# Mutating an antibody Fv against the protocatechuate 3,4-dioxygenase beta subunit

The starting design is an antibody Fv whose heavy chain (HC) and light chain (LC) both contact the beta subunit of Tropicimonas protocatechuate 3,4-dioxygenase. Nothing here is measured: all structures and effects on binding are computed predictions.

Target sequence: MSGTRVDRGRRRLALGAPALLLGATVSGPVSALTTTPKQSEGPFYPRNIPSDSDADLTVFNNKRAPGEVIEMVGRLFTTKGQLLPGGRIEIWHCDVNGVYAHVGRNTPPGFQGFGAVRTDSSGAYRFRTTLPGIYPGRTRHIHVKVRGANGAALTTQMYFPGEPGNERDGLLRRARNPAALIARNEPGPPPRYVFDIVLG

Starting design: VH: EVKLVESGGGLVQPGGSLRLSCATSGFDFSEYYMAWVRQPPGKALEWLAFIMTKDYDGTTDYSASVKGRFTISRDNSQSILYLQMNTLRAEDSATYYCARFNYDLGALDYWGQGTLVTVSA VL: QVLMTQTPLSLPVSLGDQASISCRSSQSLPYGKGNGHLEWYLQKPGQSPKLLIYKVSNRASGVPDRFSGSGSGTDFTLKISRVEAEDLGVYYCFQALLMPFTFGGGTKLEIK

Predicted complex (target, then binder):
């Protein structure tokens, strides 16, 4: 089974090395996980899904996107902590200059701007993309749309840690739990941003 | 033709309130971010407030000079931008402009002619 | 907040002169990587401001090619190759990338 998804959660555990690329926390009976907060879709979700919609947004039409390469990774959960394989995770975001590919006319060649994956057998997903630029009114972010194989759906946004704009972004500040929308950074080339997702 | 027309300015005492309106026409108002900018007589322009579209829940931001006292809002059905000004001070005396923000340009591409607010005892 | 410093505050010229106006920001525009973001406006006597230049170097519709913008990082310049009477007024730089948005203090272009 192949699939990809975006992820959220409070805590991660590494399982044993031979069985595991991902960690999970197991609490006693019932850590009900809190659902990932909803956020507005915004105006830039593609009207038509691009034919090149794979999980690598850094290459489009045989050209490479400018900007800093990053990874976005995580797992998809239910509120009961069950991993959700086979879910669909879509992301879209602006290029290094704050311009959305399928809406803006100045998007550089090679910027895909939208990607989709299904979560694998361990509920995990991975995207390779560029670090979004900033545009007026918003801190740095990636838009996320999720549909679980169980039929649950979520539209939200992932935010980046350490951004000065996080203190001024009205959508983030008004979220029910803003900290749940801020990815955890794992340094390295490329930097990796961990975003676990809890569907309700 | 894009038009923005401010109204509601006038003379007011310190501590008072005014509501400014900006009537717009010639473009799809609901698709644009909007702003208020003021200019005290003989002084520089000062950005005051910004309001995003419905797709961003009408999110707003304010300069520190007016935050907590002024409220920007919009009525998309009537294509009108508002500025509610409370607890007015003498330093709020200025010409007030509404302006359209063009996302593709990253700029305030059309401005109204302004409305004068005078705050004096 | 991004501070925008314009120089000079007043620029007396004769018609036909070249004029050059500087704007310096307290932070790089853009924040991080990417193309520059800075706008220029002209406010003629008794009028509302009008957009001249957006994104550092792009002329707005109807703006004559004697106007040019340049710069990057924190240092930006507006040049007028040959000043005409209609160019007189106050020029403002502006950044609308990092909240709160901020104007420079203005440069008055006037006849000697």
């Amino acid at each position: 089974m192949s699939g990809t998804r975006v992820d959220r959660g409070r805590r991660r555990l590494a399982l044993g090395a031979p069985a595991l690329l991902l960690g999970a926390t197991v609490s006693g009976p019932v850590s009900a996980l809190t659902t990932t907060p909803k956020q507005s879709e915004g105006p830039f979700y593609p009207r038509n899904i691009p034919s090149d919609s794979d999980a690598d947004l850094t290459v489009f039409n045989n050209k490479r996107a400018p900007g800093e390469v990053i990874e976005m990774v995580g797992r998809l959960f239910t509120t009961k902590g069950q991993l959700l394989p086979g879910g669909r995770i879509e992301i879209w975001h602006c290029d290094v200059n704050g311009v959305y590919a399928h809406v803006g006319r100045n998007t550089p060649p090679g910027f895909q701007g939208f990607g989709a994956v299904r979560t694998d057998s361990s509920g995990a997903y991975r995207f390779r993309t560029t670090l979004p630029g900033i545009y007026p009114g918003r801190t740095r972010h990636i838009h996320v749309k999720v549909r679980g194989a169980n039929g649950a759906a979520l539209t939200t946004q992932m935010y980046f840690p350490g951004e000065p704009g996080n203190e001024r972004d009205g959508l983030l500040r008004r979220a029910r739990n803003p900290a749940a929308l801020i990815a955890r950074n794992e340094p390295g080339p490329p930097p990796r941003y961990v975003f676990d997702i809890v569907l309700g | 033709e894009v038009k923005l027309v401010e109204s509601g300015g006038g003379l007011v005492q310190p501590g008072g309130s005014l509501r400014l309106s900006c009537a717009t026409s010639g473009f799809d108002f609901s698709e644009y971010y909007m702003a208020w900018v003021r200019q005290p007589p003989g002084k520089a322009l000062e950005w005051l407030a910004f309001i995003m579209t419905k797709d961003y829940d009408g999110t707003t931001d304010y300069s520190a000079s007016v935050k907590g006292r002024f409220t920007i809002s919009r009525d998309n059905s009537q294509s009108i931008l508002y500025l509610q000004m409370n607890t007015l001070r003498a330093e709020d005396s200025a010409t007030y402009y509404c302006a359209r923000f063009n996302y593709d340009l990253g700029a305030l591409d059309y401005w109204g002619q302004g409305t004068l607010v005078t705050v004096s005892a | 907040q991004v501070l925008m410093t314009q120089t000079p505050l007043s620029l007396p010229v004769s018609l036909g002169d070249q004029a050059s106006i500087s704007c310096r920001s307290s932070q790089s525009l853009p924040y991080g990587k990417g193309n520059g973001h800075l706008e220029w406006y002209l406010q003629k006597p008794g009028q509302s401001p009008k957009l001249l230049i957006y994104k550092v170097s792009n002329r707005a519709s109807g703006v004559p090619d004697r106007f040019s913008g340049s710069g990057s990082g924190t240092d930006f310049t507006l040049k007028i190759s040959r000043v005409e009477a209609e160019d007189l007024g106050v020029y403002y730089c502006f950044q609308a990338l990092l909240m709160p948005f901020t104007f420079g203090g203005g440069t008055k272009l006037e006849i000697k």

Numbering runs sequentially along each chain, with no antibody scheme. CDR-H2, CDR-H3, CDR-L1 and CDR-L3 surround the target's Ile134–Arg138 loop. CDR-H2 also reaches target Ser40–Pro43 and Leu171, while HC framework Asp61 forms a salt bridge with target Arg168. Each trial mutates the template, meaning the best design so far.

## Trial 1: HC D55S and LC K33G/A96I

For this variant, predicted affinity holds about steady. In CDR-H2, HC Ser55 still lies against target Gly42 and Pro43, trading the aspartate's backbone hydrogen bond to Ser40 for one to Gly42. LC Gly33 gives up a faint contact with target Val96, and LC Ile96 sits more firmly on target Pro136 than alanine does. The template is unchanged.

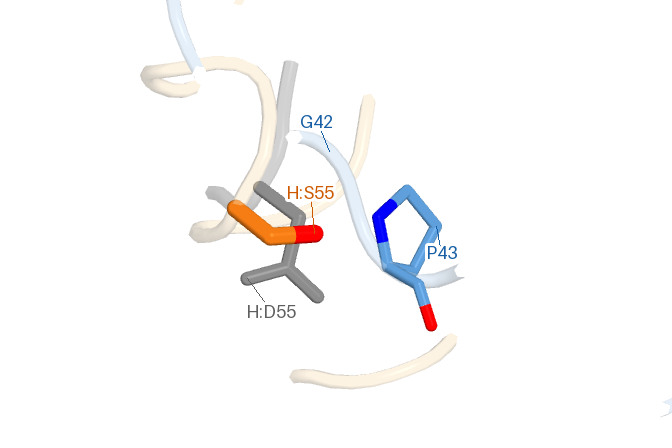
HC D55S beside target Gly42 and Pro43, with the old side chain gray, the new one orange and target residues blue. The close-ups each come from a single predicted structure, whose polar contacts are dashed; the discussion ignores those that don't recur across predictions.

## Trial 2: HC Y33G

In silico, the Y33G variant's affinity falls far below the template's, and no reliable binding mode emerges. HC Tyr33 in CDR-H1 only grazes target Pro136, so direct contact hardly explains this. Glycine may loosen the backbone or leave neighbouring loops unsupported.

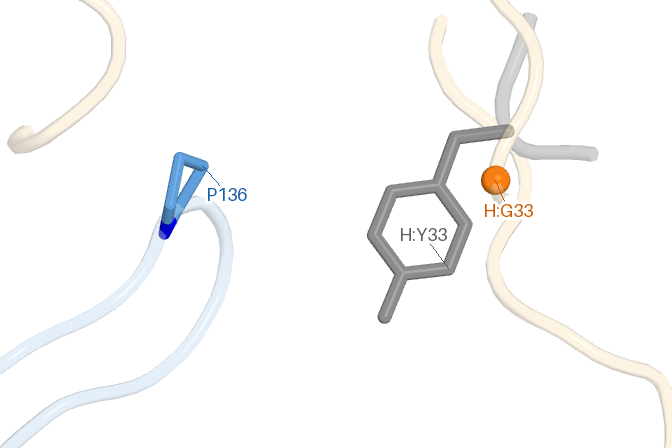
HC Y33G near target Pro136.

## Trial 3: HC Y103H/D104I and LC A96L

The modelled interaction loses a great deal of strength against the template. In CDR-H3, HC His103 keeps target Phe44 but loses the tyrosine's contact with Tyr135 and hydrogen bond to the Gly98 backbone. HC Ile104 newly meets target Gly104, and LC Leu96 rests on target Pro136. Elsewhere, HC Tyr62 and LC Met99 release target Arg168, so the added nonpolar contact may come at the expense of the wider fit.

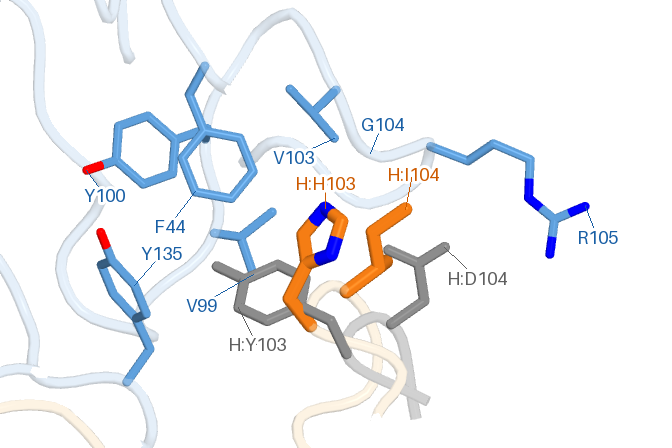
HC Y103H/D104I with target Phe44, Gly104, Arg105 and Tyr135.

## Trial 4: LC M99K

With M99K, predicted binding deteriorates sharply, and the Fv has no dependable placement. LC Met99 in CDR-L3 lies against target Gly137 and Arg168. Lysine is similar in length but puts a positive charge beside that arginine, a likely source of repulsion.

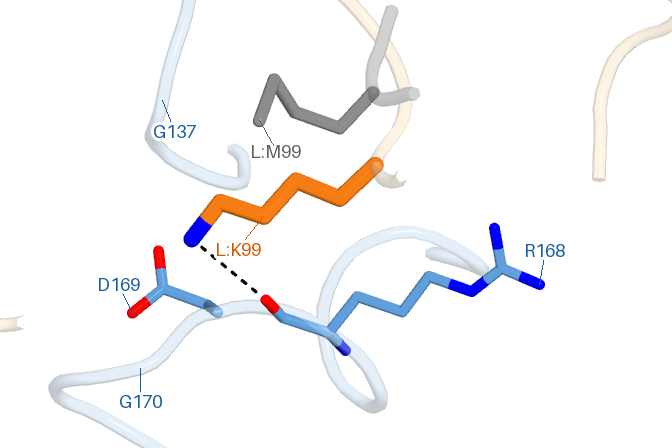
LC M99K with target Gly137, Arg168, Asp169 and Gly170.

## Trial 5: HC D55E/Y103A and LC F101S

These mutations greatly weaken predicted binding, leaving the docking uncertain. Glutamate lengthens HC Asp55, which sits against target Gly42 and Pro43. Alanine removes the HC Tyr103 ring from target Phe44 and Tyr135, and serine replaces LC Phe101, which brushes target Pro136. Losing both rings could be costly, but no mutation is isolated.

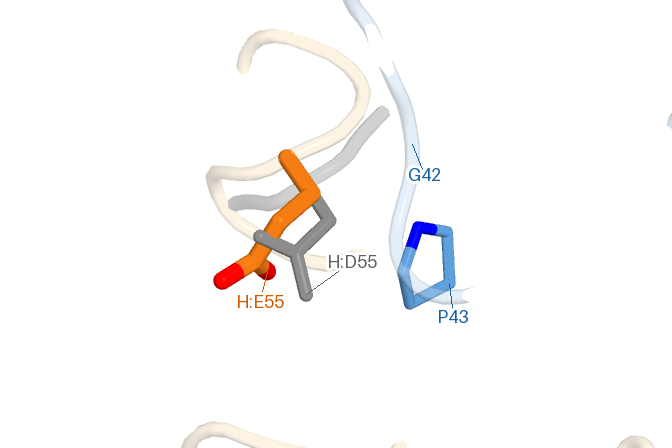
HC D55E beside target Gly42 and Pro43.

## Trial 6: LC F101L

Relative to the template, F101L makes the predicted interaction neither clearly stronger nor weaker. The light contact between this CDR-L3 position and target Pro136 disappears at little apparent cost, suggesting that a nonaromatic hydrophobic residue suffices. The template keeps phenylalanine.

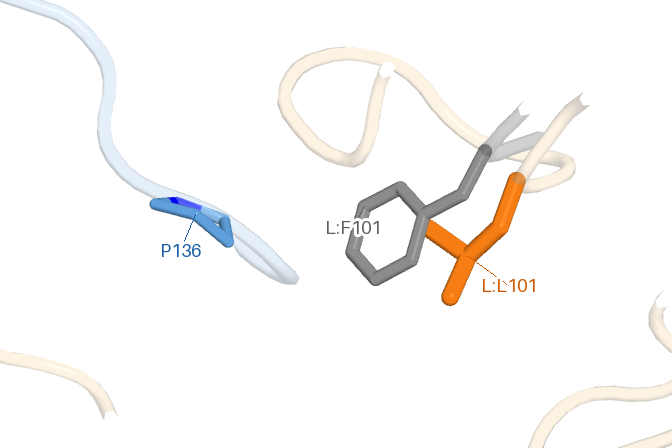
LC F101L near target Pro136.

## Trial 7: HC Y56K and LC L97A

For this pair, predicted affinity declines steeply, with no trustworthy complex. In the template, HC Tyr56 contacts target Gly42, Pro43, Arg138 and Leu171 and hydrogen-bonds to Tyr135. Lysine would bring positive charge into a largely nonpolar site beside an arginine. Alanine also removes most of LC Leu97, which covers target Ile134 and Tyr135. Either could be responsible.

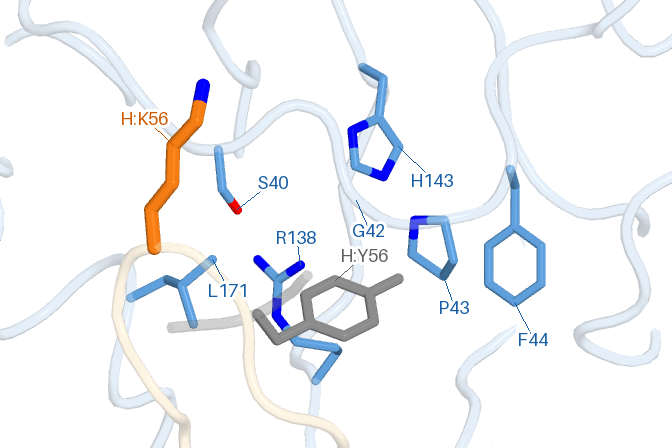
HC Y56K laid onto the template's pose, with target Pro43, Arg138 and Leu171.

## Trial 8: HC T59Y and LC L97F

In silico, this variant's affinity drops far below the template's, and its position on the target is unresolved. HC Thr59 in CDR-H2 fits against target Gly170 and Leu171 and hydrogen-bonds to Arg174, while LC Leu97 meets target Ile134 and Tyr135. Both become bulky aromatics, so crowding at either site is plausible.

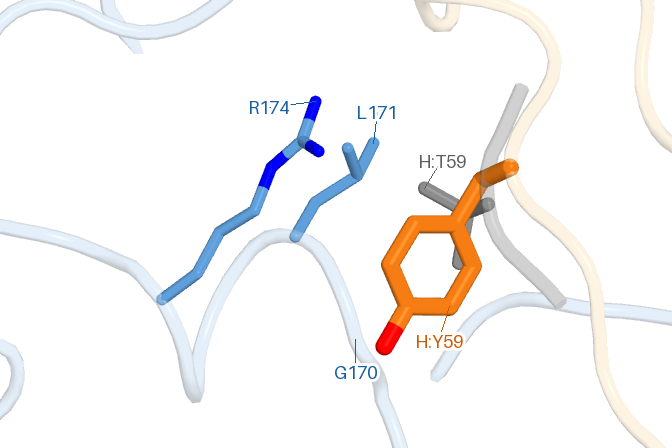
HC T59Y with target Gly170, Leu171 and Arg174.

## Trial 9: HC D55S/Y103V and LC Y31F

The interaction made by this variant is predicted to lose strength. HC Ser55 repeats its earlier hydrogen-bond swap. HC Val103 keeps target Tyr135 but loses Phe44 and the bond to Gly98. In CDR-L1, LC Phe31 shifts from target Ile134 and Pro164 to Asn97, and hydrogen bonds to target Arg168 and Arg174 go elsewhere. Since D55S has appeared in a neutral variant, the tyrosine replacements are the likelier causes.

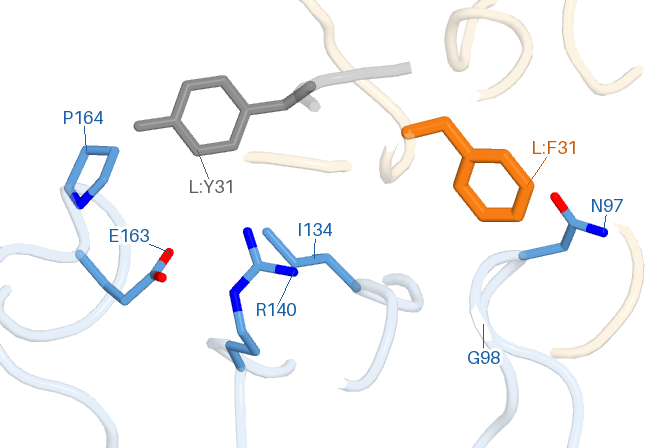
LC Y31F with target Asn97, Ile134, Glu163 and Pro164.

## Trial 10: HC M52L and LC G32R/K33G

Here, predicted binding improves on the template. LC Gly32 has no lasting target contact, whereas arginine reaches from CDR-L1 to form a salt bridge with target Glu68, lie along Leu131 and hydrogen-bond to Tyr193. Its long stem and charged tip suit that mixed surface.

LC Gly33 only skims target Val96, as lysine does, and HC Leu52 in CDR-H2 keeps target Gly137 while losing Arg138. The arginine is the most plausible contributor, though it is not tested alone. All three mutations enter the template.

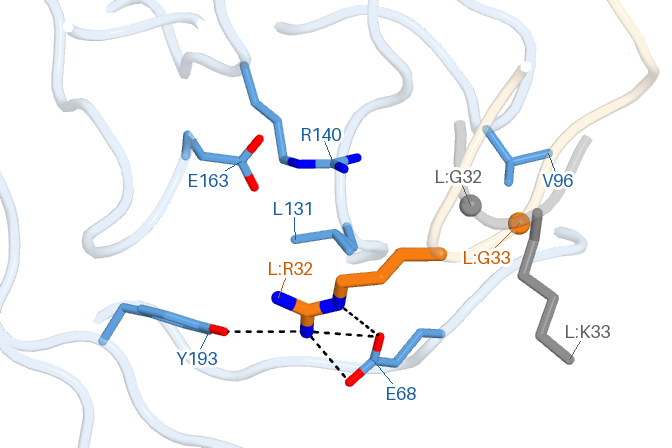
LC G32R/K33G with target Glu68, Val96, Leu131 and Tyr193.

## Trial 11: HC Y103A/D104G and LC P100T

This combination weakens predicted binding to the target. HC Ala103 loses the tyrosine's contacts with target Phe44, Tyr135 and Gly98. HC Gly104 loses the salt bridge that aspartate makes with target Arg105 in this template. LC Thr100 in CDR-L3 meets target Arg168 just as proline does, which points toward the stripped CDR-H3 side chains as the cause.

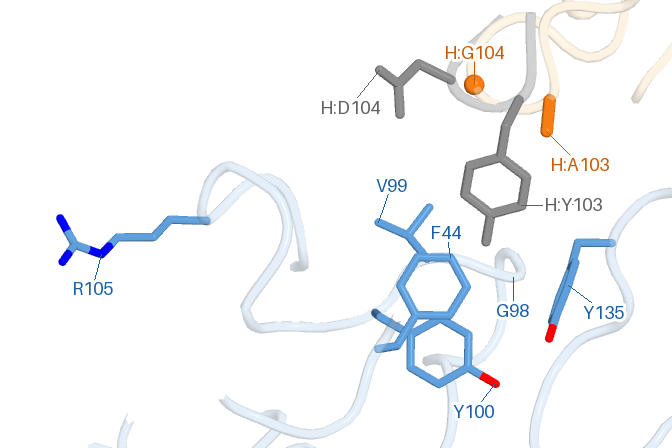
HC Y103A/D104G with target Phe44, Gly98, Arg105 and Tyr135.

## Trial 12: HC Y33N

Relative to the template, Y33N leaves the modelled interaction about as strong. HC Asn33 drops the tyrosine's marginal contacts with target Tyr135 and Pro136. The ring therefore looks dispensable, and the earlier glycine result may reflect flexibility or having no side chain at all, although the templates differ. Tyrosine stays.

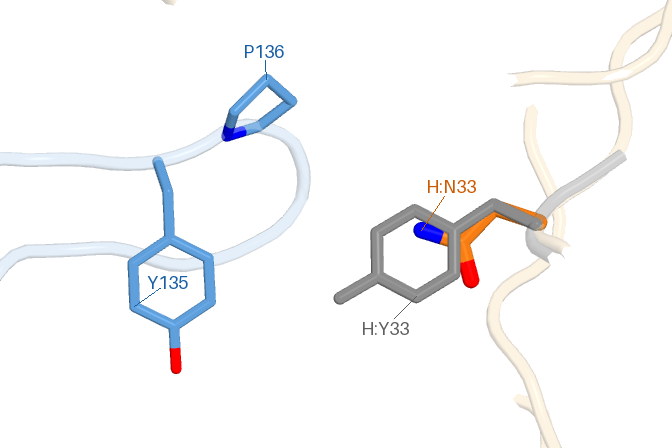
HC Y33N near target Tyr135 and Pro136.

## Trial 13: HC D55V/T59N and LC R32I

For this variant, predicted affinity declines severely, and no credible bound arrangement is found. Isoleucine cannot reproduce LC Arg32's polar bonds to target Glu68 and Tyr193. Yet the starting design docks without that arginine, so the branched isoleucine itself, HC Val55 beside target Pro43 or HC Asn59 beside target Gly170 may also interfere.

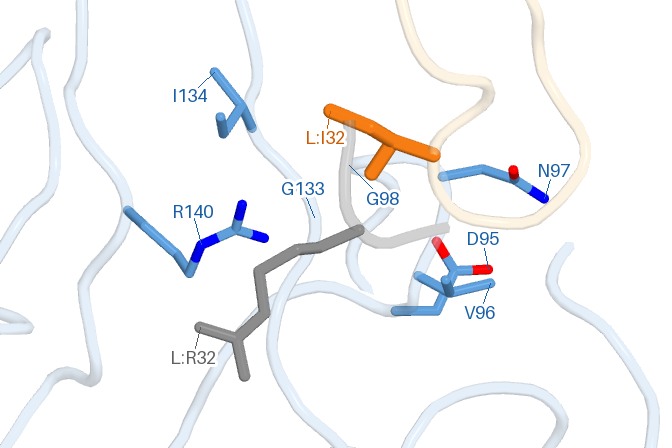
LC R32I laid onto the template's pose, with target Val96, Asn97, Ile134 and Arg140.

## Trial 14: LC H37Y

In silico, the H37Y variant's affinity improves over the template. LC His37 in CDR-L1 has no consistent target contact, but tyrosine settles against target Tyr135 and Pro136. The larger ring probably fills spare room, and aromatics pair well with proline. LC Tyr31 and Leu98 also gain contact with target Pro164, while LC Met99 loses target Arg138. This single mutation joins the template.

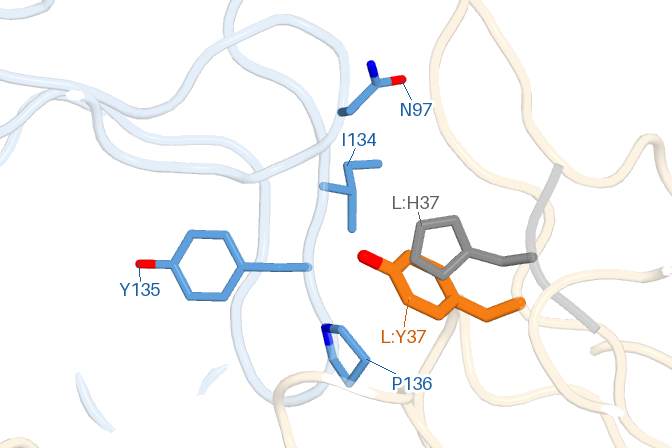
LC H37Y with target Asn97, Ile134, Tyr135 and Pro136.

## Trial 15: HC T53P/D55G/G106N

The computed interaction loses strength against the template. HC position 53 stays clear of the target, and HC Gly55 keeps the backbone bond to target Ser40 but loses Pro43. HC Asn106 in CDR-H3 gains firmer contact with target Pro136. Elsewhere, HC Thr59 leaves target Leu171, LC Tyr31 leaves target Ile134, and the salt bridge to target Arg105 breaks. Exchanging glycines and adding proline may reshape the loops.

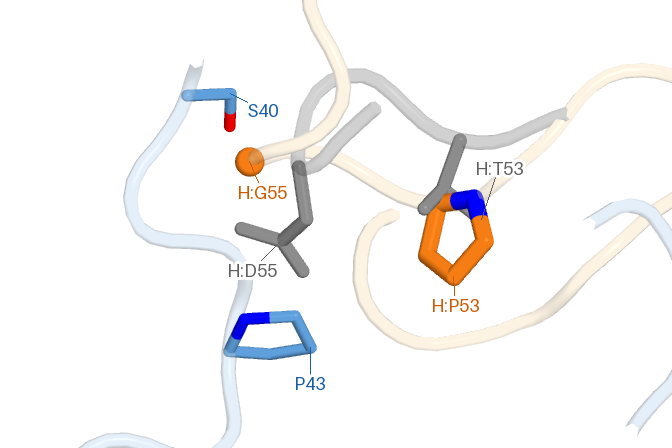
HC T53P/D55G with target Ser40 and Pro43.

## Trial 16: LC M99P

With M99P, predicted binding deteriorates markedly. Proline still touches target Arg168 but no longer reaches Gly137. LC Tyr31 and Arg32 lose hydrogen bonds to target Glu163 and Tyr193, respectively, and LC Arg32 ends up near the like charge of target Arg140. Taken with the lysine result, this suggests that position 99 needs a long, flexible, uncharged side chain.

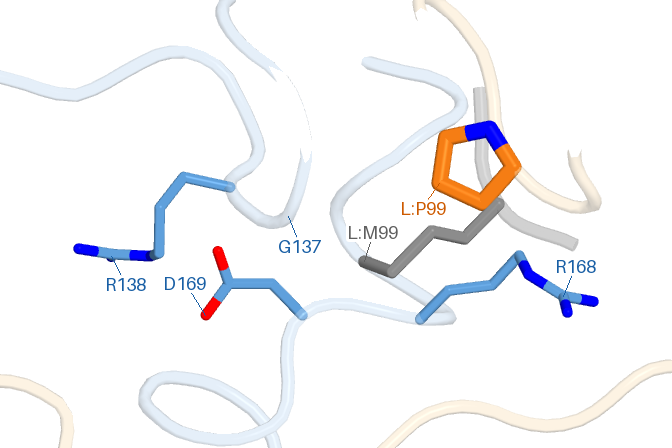
LC M99P with target Gly137, Arg138, Arg168 and Asp169.

## Trial 17: HC F50L/Y56I

These CDR-H2 mutations strengthen predicted binding to the target. HC Leu50 loses phenylalanine's slight contact with target Gly137, and HC Ile56 keeps target Leu171 while giving up Pro43 and Arg138. HC Tyr33 gains a hydrogen bond to the target's Pro136 backbone, but the salt bridge to target Arg105 goes. The contacts do not readily explain the gain; smaller hydrophobic residues may let the Fv seat better. Both mutations are kept.

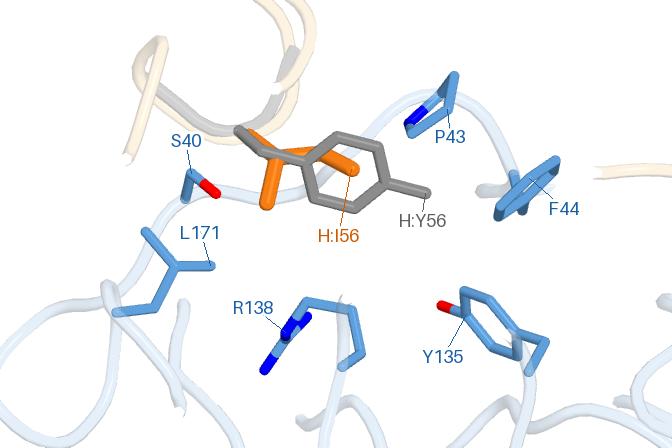
HC Y56I with target Pro43, Tyr135, Arg138 and Leu171.

## What this target wants from a binder

The best design carries HC F50L/M52L/Y56I and LC G32R/K33G/H37Y. It has a confidently modelled interface and is predicted to bind far better than the start.

Final design: VH: EVKLVESGGGLVQPGGSLRLSCATSGFDFSEYYMAWVRQPPGKALEWLALILTKDIDGTTDYSASVKGRFTISRDNSQSILYLQMNTLRAEDSATYYCARFNYDLGALDYWGQGTLVTVSA VL: QVLMTQTPLSLPVSLGDQASISCRSSQSLPYRGGNGYLEWYLQKPGQSPKLLIYKVSNRASGVPDRFSGSGSGTDFTLKISRVEAEDLGVYYCFQALLMPFTFGGGTKLEIK

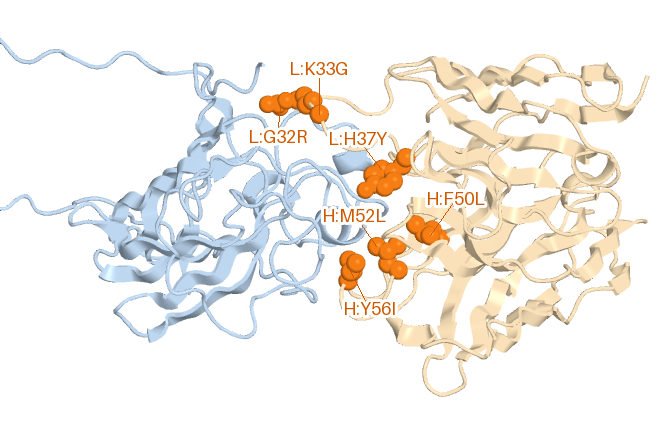
The final complex, with the target pale blue, the binder pale orange and side chains differing from the start as orange spheres.

The predictions favor nonpolar cover for the target's Ile134–Gly137 stretch: LC Tyr31 and Leu97 on Ile134, LC Tyr37 on Tyr135 and Pro136, and HC Leu52 and LC Met99 on Gly137. The clearest support is for tyrosine at LC 37 and methionine at LC 99, both tested by single mutations.

Around that centre, they favor arginine at LC 32 for target Glu68 and Leu131, and isoleucine at HC 56 with compact threonine at HC 59 for target Leu171. Tyrosine at HC 103 covers target Phe44, and every variant replacing it fares worse, though always with other mutations. HC Asp61 retains its salt bridge to target Arg168 but is never varied.

The predictions argue against lysine or proline at LC 99 and glycine at HC 33. Less certainly, because the mutations come in combinations, they disfavor lysine at HC 56, a bulky ring at HC 59, and shrinking or enlarging LC Leu97.